Q: A tyrosine sits on a strand of ribosome-binding factor A from Pseudomonadota, an aromatic ring in a site rich in charged side chains. How does a nanobody meet that surface?

The target is: MPKDYSRTQRVADQIQRELAVLIETEVKDPRVGRITITGVEVTRDYSHAKIYYTSLGNKEDRVAIEEGLQHASGFLRSQLSSRIRLRVIPQLHFIYDESVERGLYLSQLIDKATGKI

The starting nanobody is: QVQLVESGGGLVQPGGSLRLSCAASGFIFRLYEINWVRQPPGKGLEWVSDILGGTGFATYADSVEGRFTIIRDNDKKMVYLQMTSLKTEDTAVYYCARGPFRRNLPNALAGLDYEGQGTQVTVSS

A: Every structure and binding outcome here is a computational estimate, with no measurement behind it. Numbering runs sequentially along each chain, not by an antibody scheme. That tyrosine is target Y52, which meets the binder's third loop, CDR3. CDR1 lies against the helix bearing target R62 and E66, while CDR2 covers target H93 and I95.

Q: What does G111Y/D113Q, at the end of CDR3, do?

A: Predicted affinity increases, and this mutant becomes the parent sequence. Binder G111 makes a backbone hydrogen bond to target R102, whereas the tyrosine rests against target S99. Binder Q113 still touches target R102, giving up the aspartate's salt bridge but also removing a negative charge near target E98. Either added surface or reduced repulsion could account for the gain.

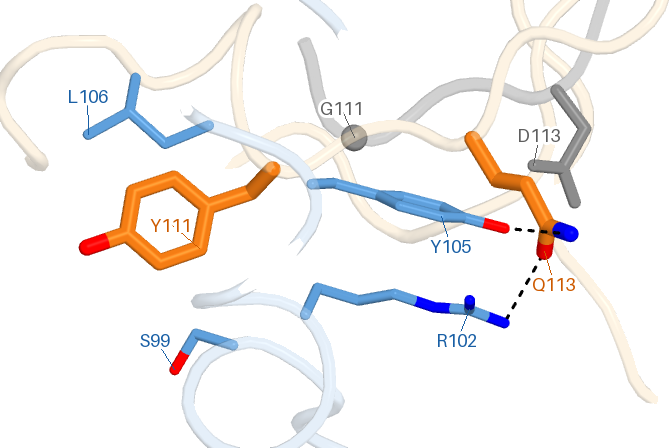
G111Y/D113Q is shown by target S99, R102, Y105 and L106, with old side chains gray, new ones orange and target residues blue. Throughout, dashed lines are the polar contacts of just the one model drawn; some don't hold up in repeat predictions, and the text doesn't count them.

Q: What about L52Y/T55Y in CDR2?

A: Predicted binding is weaker. The binder's new Y52 covers target H93 and I95 as leucine does, but binder Y55 finds no lasting partner, whereas threonine hydrogen-bonds to target H93. Binder F101 also loses its backbone bond to target Y52. These missing bonds may outweigh the contacts gained elsewhere.

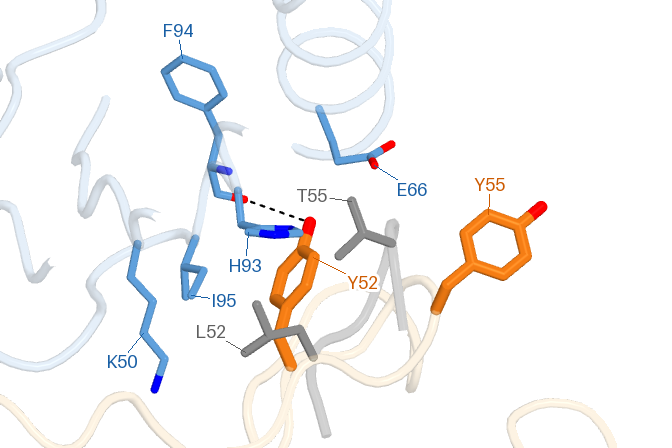
L52Y/T55Y is shown near target H93, F94 and I95.

Q: And F57I/Q113F, spanning CDR2 and CDR3?

A: Predicted affinity falls sharply. Binder I57 keeps the ring's contacts with target H48 and H93, while binder F113 only grazes target R102. A branched side chain may fit those histidines less well than a flat ring, but the contacts hardly explain so large a drop.

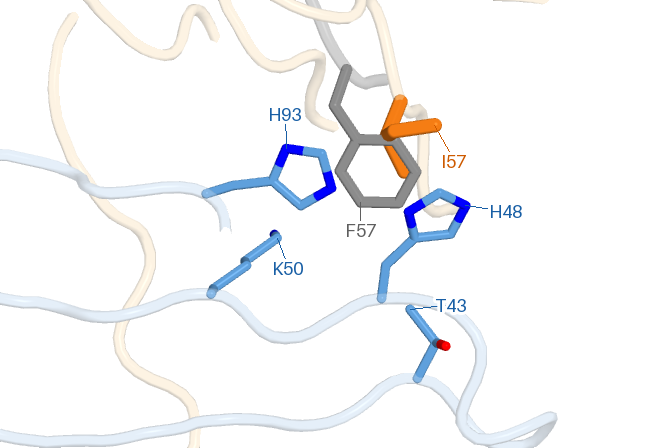
F57I appears among target T43, H48, K50 and H93.

Q: How does N104H/Q113D, within CDR3, fare?

A: It is expected to hurt. Binder position 104 trades a hydrogen bond to target Q9 for contact with target E41. Binder D113 recovers its salt bridge to target R102, but plausibly pays for returning an acid to the neighborhood of target E98.

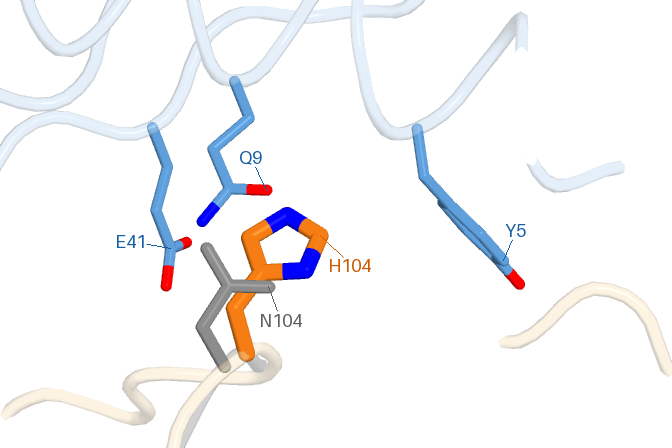
N104H is drawn with target Y5, Q9 and E41.

Q: What happens with R102K/Q113H in the same loop?

A: Predicted affinity is essentially unchanged, so the parent sequence stays. Like the binder's arginine, lysine touches target Y52 and pairs with target D97, while histidine takes over glutamine's contact with target R102. Both swaps seem to preserve the existing roles.

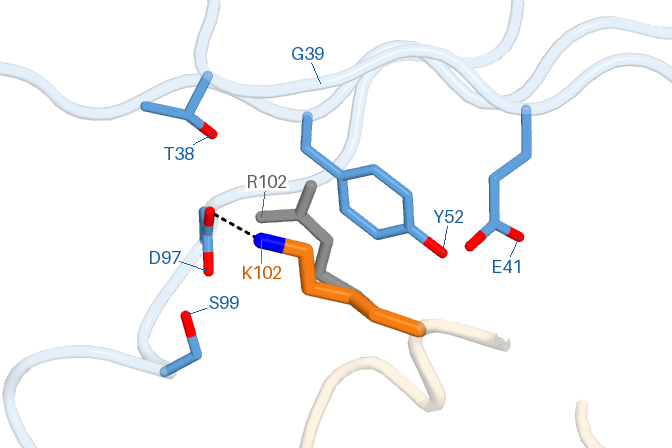
Binder R102K is shown beside target T38, Y52, D97 and S99.

Q: And R102Y/N104H?

A: Predicted binding is stronger, and both swaps join the parent sequence. Binder Y102 gives up the salt bridge to target D97, but lies against target Y52 and S99 and hydrogen-bonds to the backbone of target E98 and S99. Binder H104 leaves target Q9 to hydrogen-bond with target E41 and touch target Y52. Polar rings may suit this patch by offering both flat surface and hydrogen bonds. Since N104H also appears in a losing mutant, its value may depend on its partner.

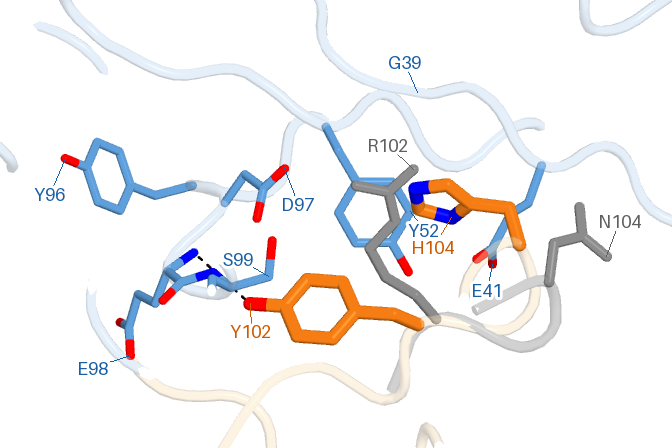
R102Y/N104H appears with target E41, Y52, D97, E98 and S99.

Q: From there, what does H104Y/Y111H do?

A: Predicted affinity decreases greatly. Binder Y104 touches target Q9 and E41 without histidine's hydrogen bonds. Binder H111 makes a backbone bond to target R102 in place of tyrosine's packing against target S99 and R102. Binder Y102 also loses its bonds to the target backbone, suggesting that the disturbance spreads along the loop.

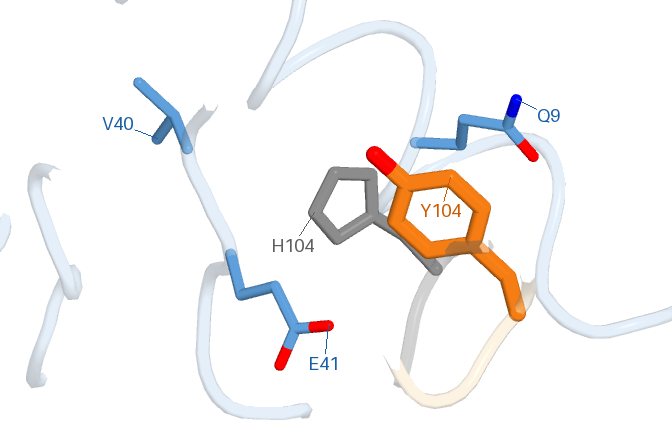
H104Y is shown by target Q9, V40 and E41, with the old binder laid onto the new pose.

Q: What about L31E/R103Y, in CDR1 and CDR3?

A: This pair is expected to hurt badly. Binder L31 nestles against target V63 and E66, with a backbone bond to target R62. Glutamate keeps only target V63, bonding to its backbone, and may be repelled by the acidic target E66. Binder Y103 preserves arginine's contacts with target E41 and removes a positive charge near target K50, yet that does not rescue the mutant.

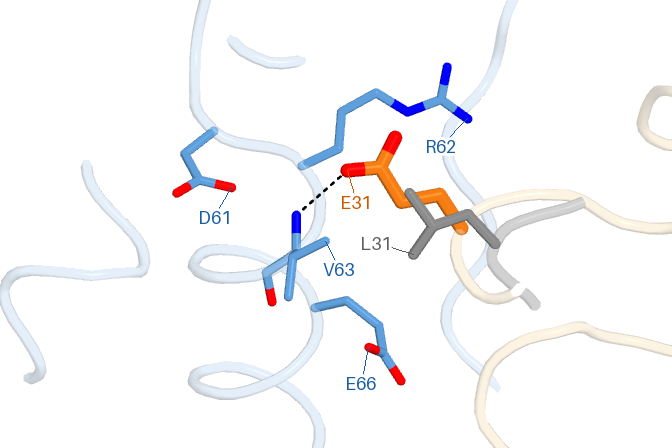
L31E is drawn beside target D61, R62, V63 and E66.

Q: How does A110S/Q113D, late in CDR3, come out?

A: Predicted binding is much weaker. Binder A110 only skims target R102 and L106, and serine has no stable contact. Binder D113 again forms a salt bridge with target R102, but binder P100 leaves target I95 and binder Y111 leaves target S99. The bridge apparently cannot make up for a less well seated loop.

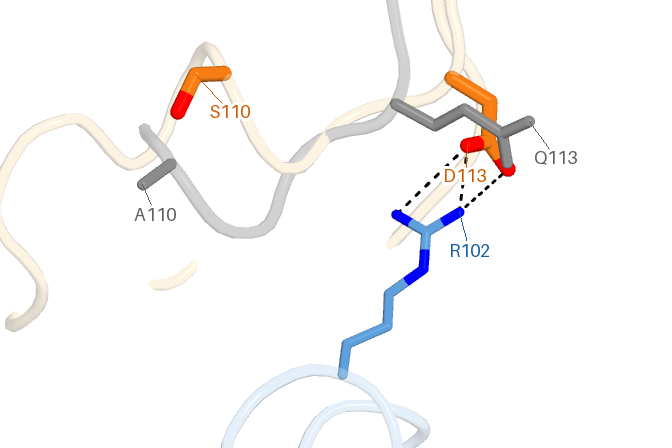
A110S/Q113D is shown with target R102.

Q: And F57L/Y111A?

A: Predicted affinity falls steeply. Binder L57 keeps target H48 and H93 but misses target K50. Binder A111 loses target S99 and scarcely reaches target R102. The nanobody shifts, and its Y102 loses its bonds to the target backbone. Removing both rings probably takes away supporting surface.

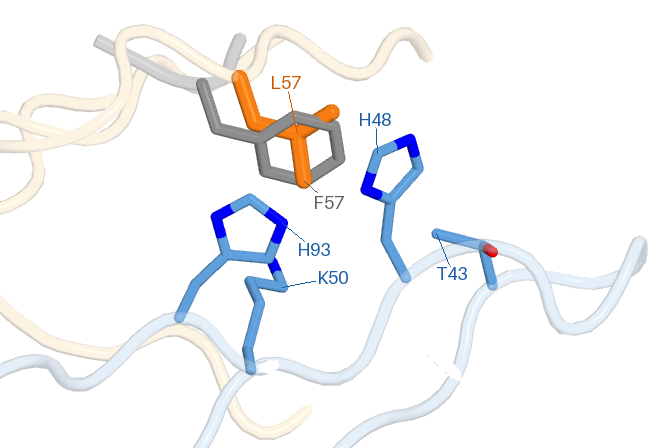
F57L appears among target T43, H48, K50 and H93.

Q: What comes of L31W/T59H, in CDR1 and just past CDR2?

A: There is a large decrease in predicted affinity. In the parent sequence, binder L31 fits against target V63 and E66, and binder T59 lightly brushes target K50. The mutant cannot be placed reliably, so crowding by tryptophan is only a guess.

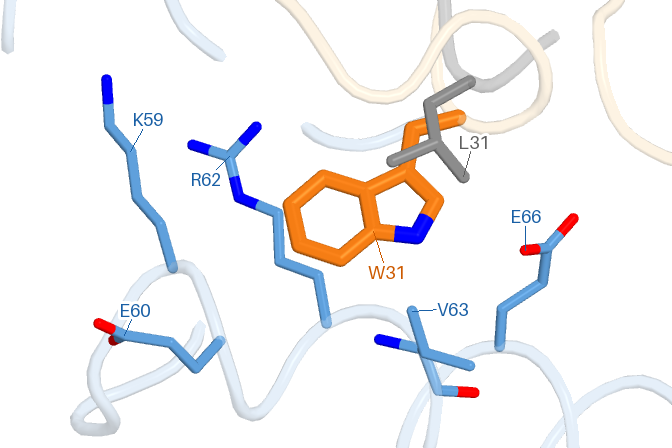
L31W is drawn near target K59, R62, V63 and E66.

Q: Back in CDR3, what does F101N/H104Y do?

A: Predicted binding is far weaker. Binder N101 lacks phenylalanine's backbone bond to target Y52, and binder Y104 abandons target E41 and Y52 for target Q9 as the pose moves. A side chain can influence where its backbone sits, so the phenylalanine may help shape the loop.

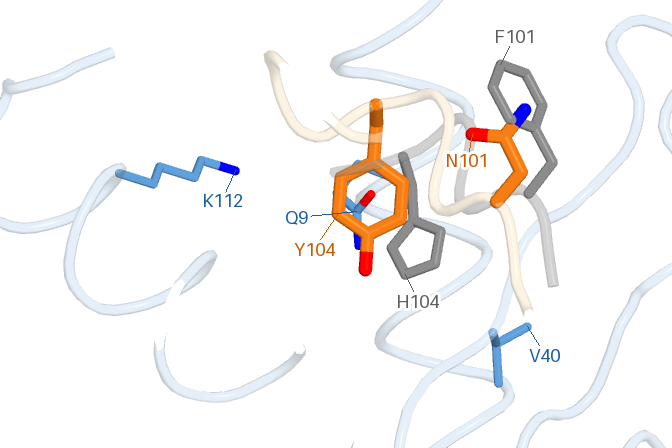
F101N/H104Y is shown by target Q9, V40 and K112, with the old binder laid onto the new pose.

Q: And F57S/Y111N?

A: Predicted affinity decreases sharply. Small polar groups replace the binder rings that cover target H48, K50 and H93 on one side and target S99 and R102 on the other. Lost packing is a reasonable inference, but no trustworthy pose shows the new contacts.

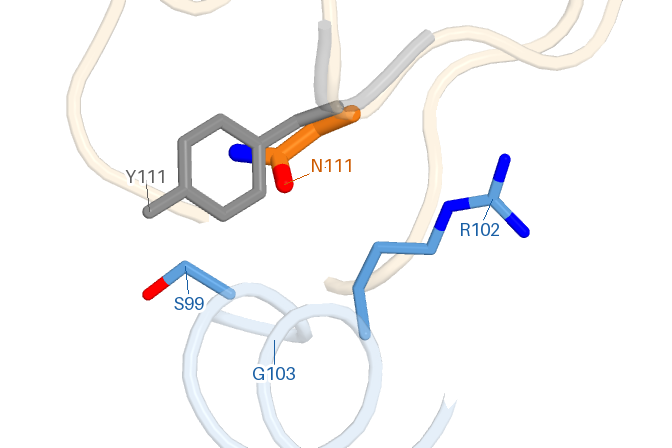
Y111N appears by target S99, R102 and G103, with the mutant laid onto the earlier design's pose.

Q: What about R103Y/Y111V?

A: It is expected to hurt. Binder Y103 touches target Y5 and E41 but lacks arginine's backbone bond to the latter. Binder V111 exchanges tyrosine's packing for a backbone bond to target R102. In the shifted pose, binder E33 gains bonds to target K50 and Y52, seemingly too little to offset the losses in CDR3.

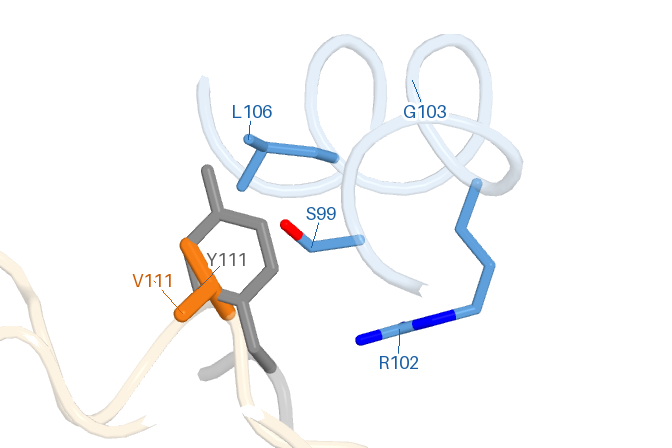
Y111V is drawn with target S99, R102, G103 and L106.

Q: How does L52F/Y111L fare?

A: Predicted affinity rises, making this the parent sequence. Binder F52 adds target F94 to leucine's contacts with target H93 and I95, while binder L111 trades tyrosine's packing for a backbone bond to target R102. The nanobody resettles: its L31 bonds backbone to backbone with target Y96, and its Y32 meets target Y96 and E98. Binder Y102 loses its bonds to the target backbone here too, so they appear dispensable. Broader contact along the target strand may explain the gain.

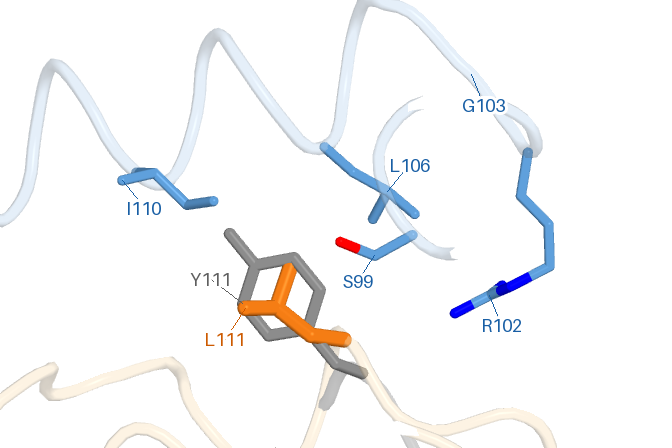
Y111L is shown with target S99, R102, L106 and I110.

Q: What does L31F/Y102F do?

A: Predicted binding is much weaker. Binder F31 lies along target R62, V63 and E66 but loses the backbone bond to target Y96. In the parent sequence, binder Y102 now hydrogen-bonds to target T38 and D97; phenylalanine touches target E41 and Y52 and makes neither bond. The hydroxyl probably matters, though its share of the loss is unknown.

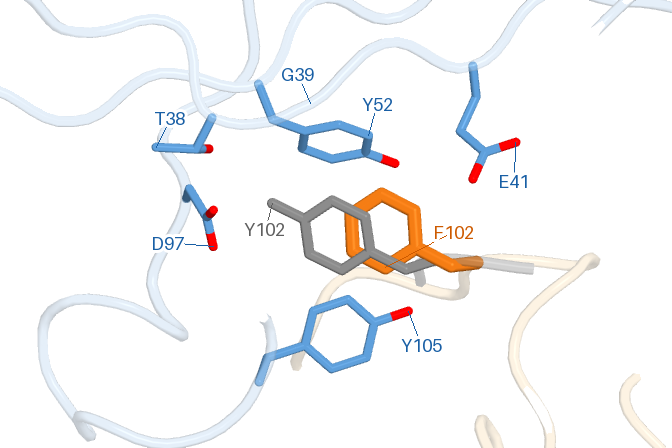
Y102F appears among target T38, G39, E41, Y52 and D97.

Q: And L31R/F101M?

A: Predicted affinity falls a long way. Binder M101 retains the backbone bond to target Y52, but binder R31 hardly meets the helix and loses leucine's bond to target Y96. Binder R30 loses its salt bridge to target E67, and binder Y32 its hydrogen bond to target R62. This suggests that CDR1 is unseated, even though nearby acids might seem to suit arginine.

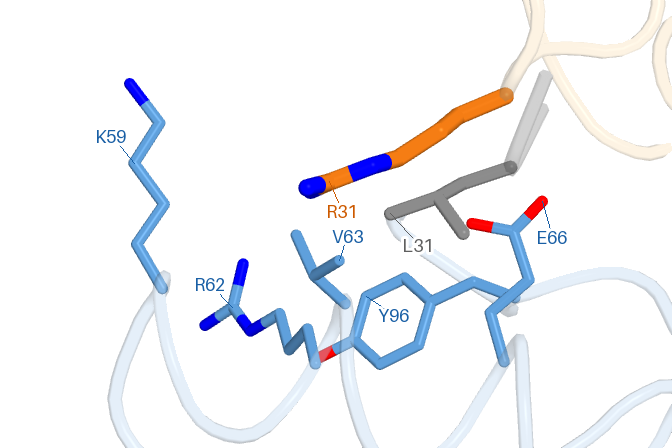
L31R is drawn beside target R62, V63, E66 and Y96.

Q: What happens with F52Y/Y102N?

A: It is expected to hurt greatly. Binder Y52 gains a hydrogen bond to the backbone of target F94 but leaves target H93. Binder N102 merely grazes target E41, apparently too short to fill tyrosine's place among target T38, Y52 and D97. Binder L31 also loses its bond to target Y96.

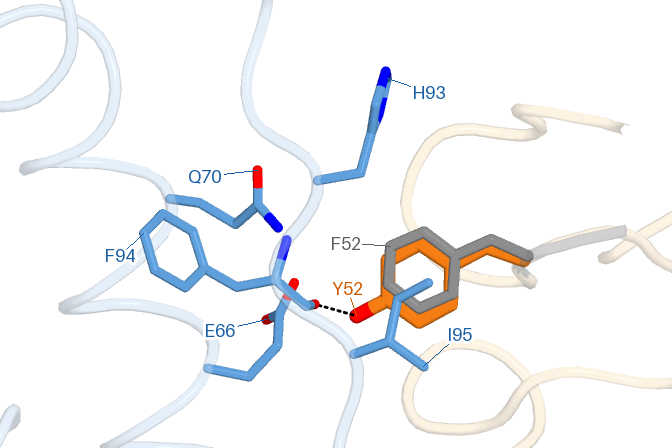
Binder F52Y is shown near target H93, F94 and I95.

Q: Which design comes out best overall?

A: It carries L52F/R102Y/N104H/G111L/D113Q relative to the start, with far stronger predicted binding and a confidently modelled interface.

Its sequence is: QVQLVESGGGLVQPGGSLRLSCAASGFIFRLYEINWVRQPPGKGLEWVSDIFGGTGFATYADSVEGRFTIIRDNDKKMVYLQMTSLKTEDTAVYYCARGPFYRHLPNALALLQYEGQGTQVTVSS

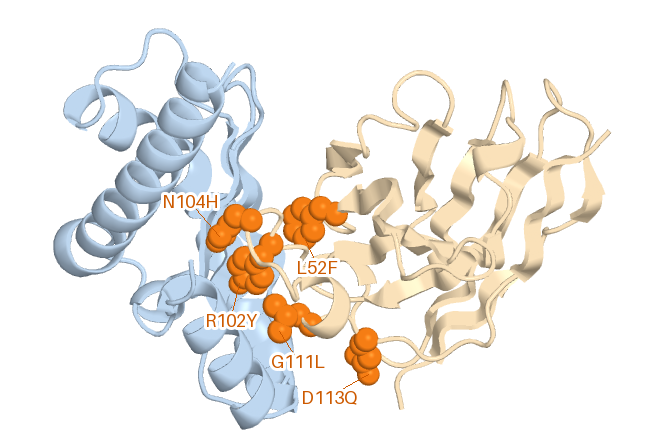
The whole final complex shows the target in pale blue and the binder in pale orange, with side chains that differ from the start as orange spheres.

Q: So what does this target want from a binder?

A: The swaps come in pairs, so single-position preferences are inferences. The predictions favor phenylalanines at binder positions 52 and 57, over the strands around target H93, and leucine at 31, between the target helix and Y96. In CDR3 they favor rings that can hydrogen-bond: binder Y102 for target T38, Y52 and D97, and binder H104 for target E41. Binder F101 and R103 supply backbone bonds there. Beside target R102, they favor leucine or tyrosine at binder 111, depending on context, and glutamine or perhaps histidine at 113.

Salt bridges that no swap tests surround this core: binder R30 with target E66 and E67, binder E33 and D50 with target K50, binder D62 with target R44, and binder R98 with target E98.

On the binder, the predictions argue against charged or aromatic residues at 31, nonaromatic ones at 57, tyrosine at 52, 103 or 104, phenylalanine or asparagine at 102, small side chains at 111, and aspartate at 113, despite the salt bridge it offers.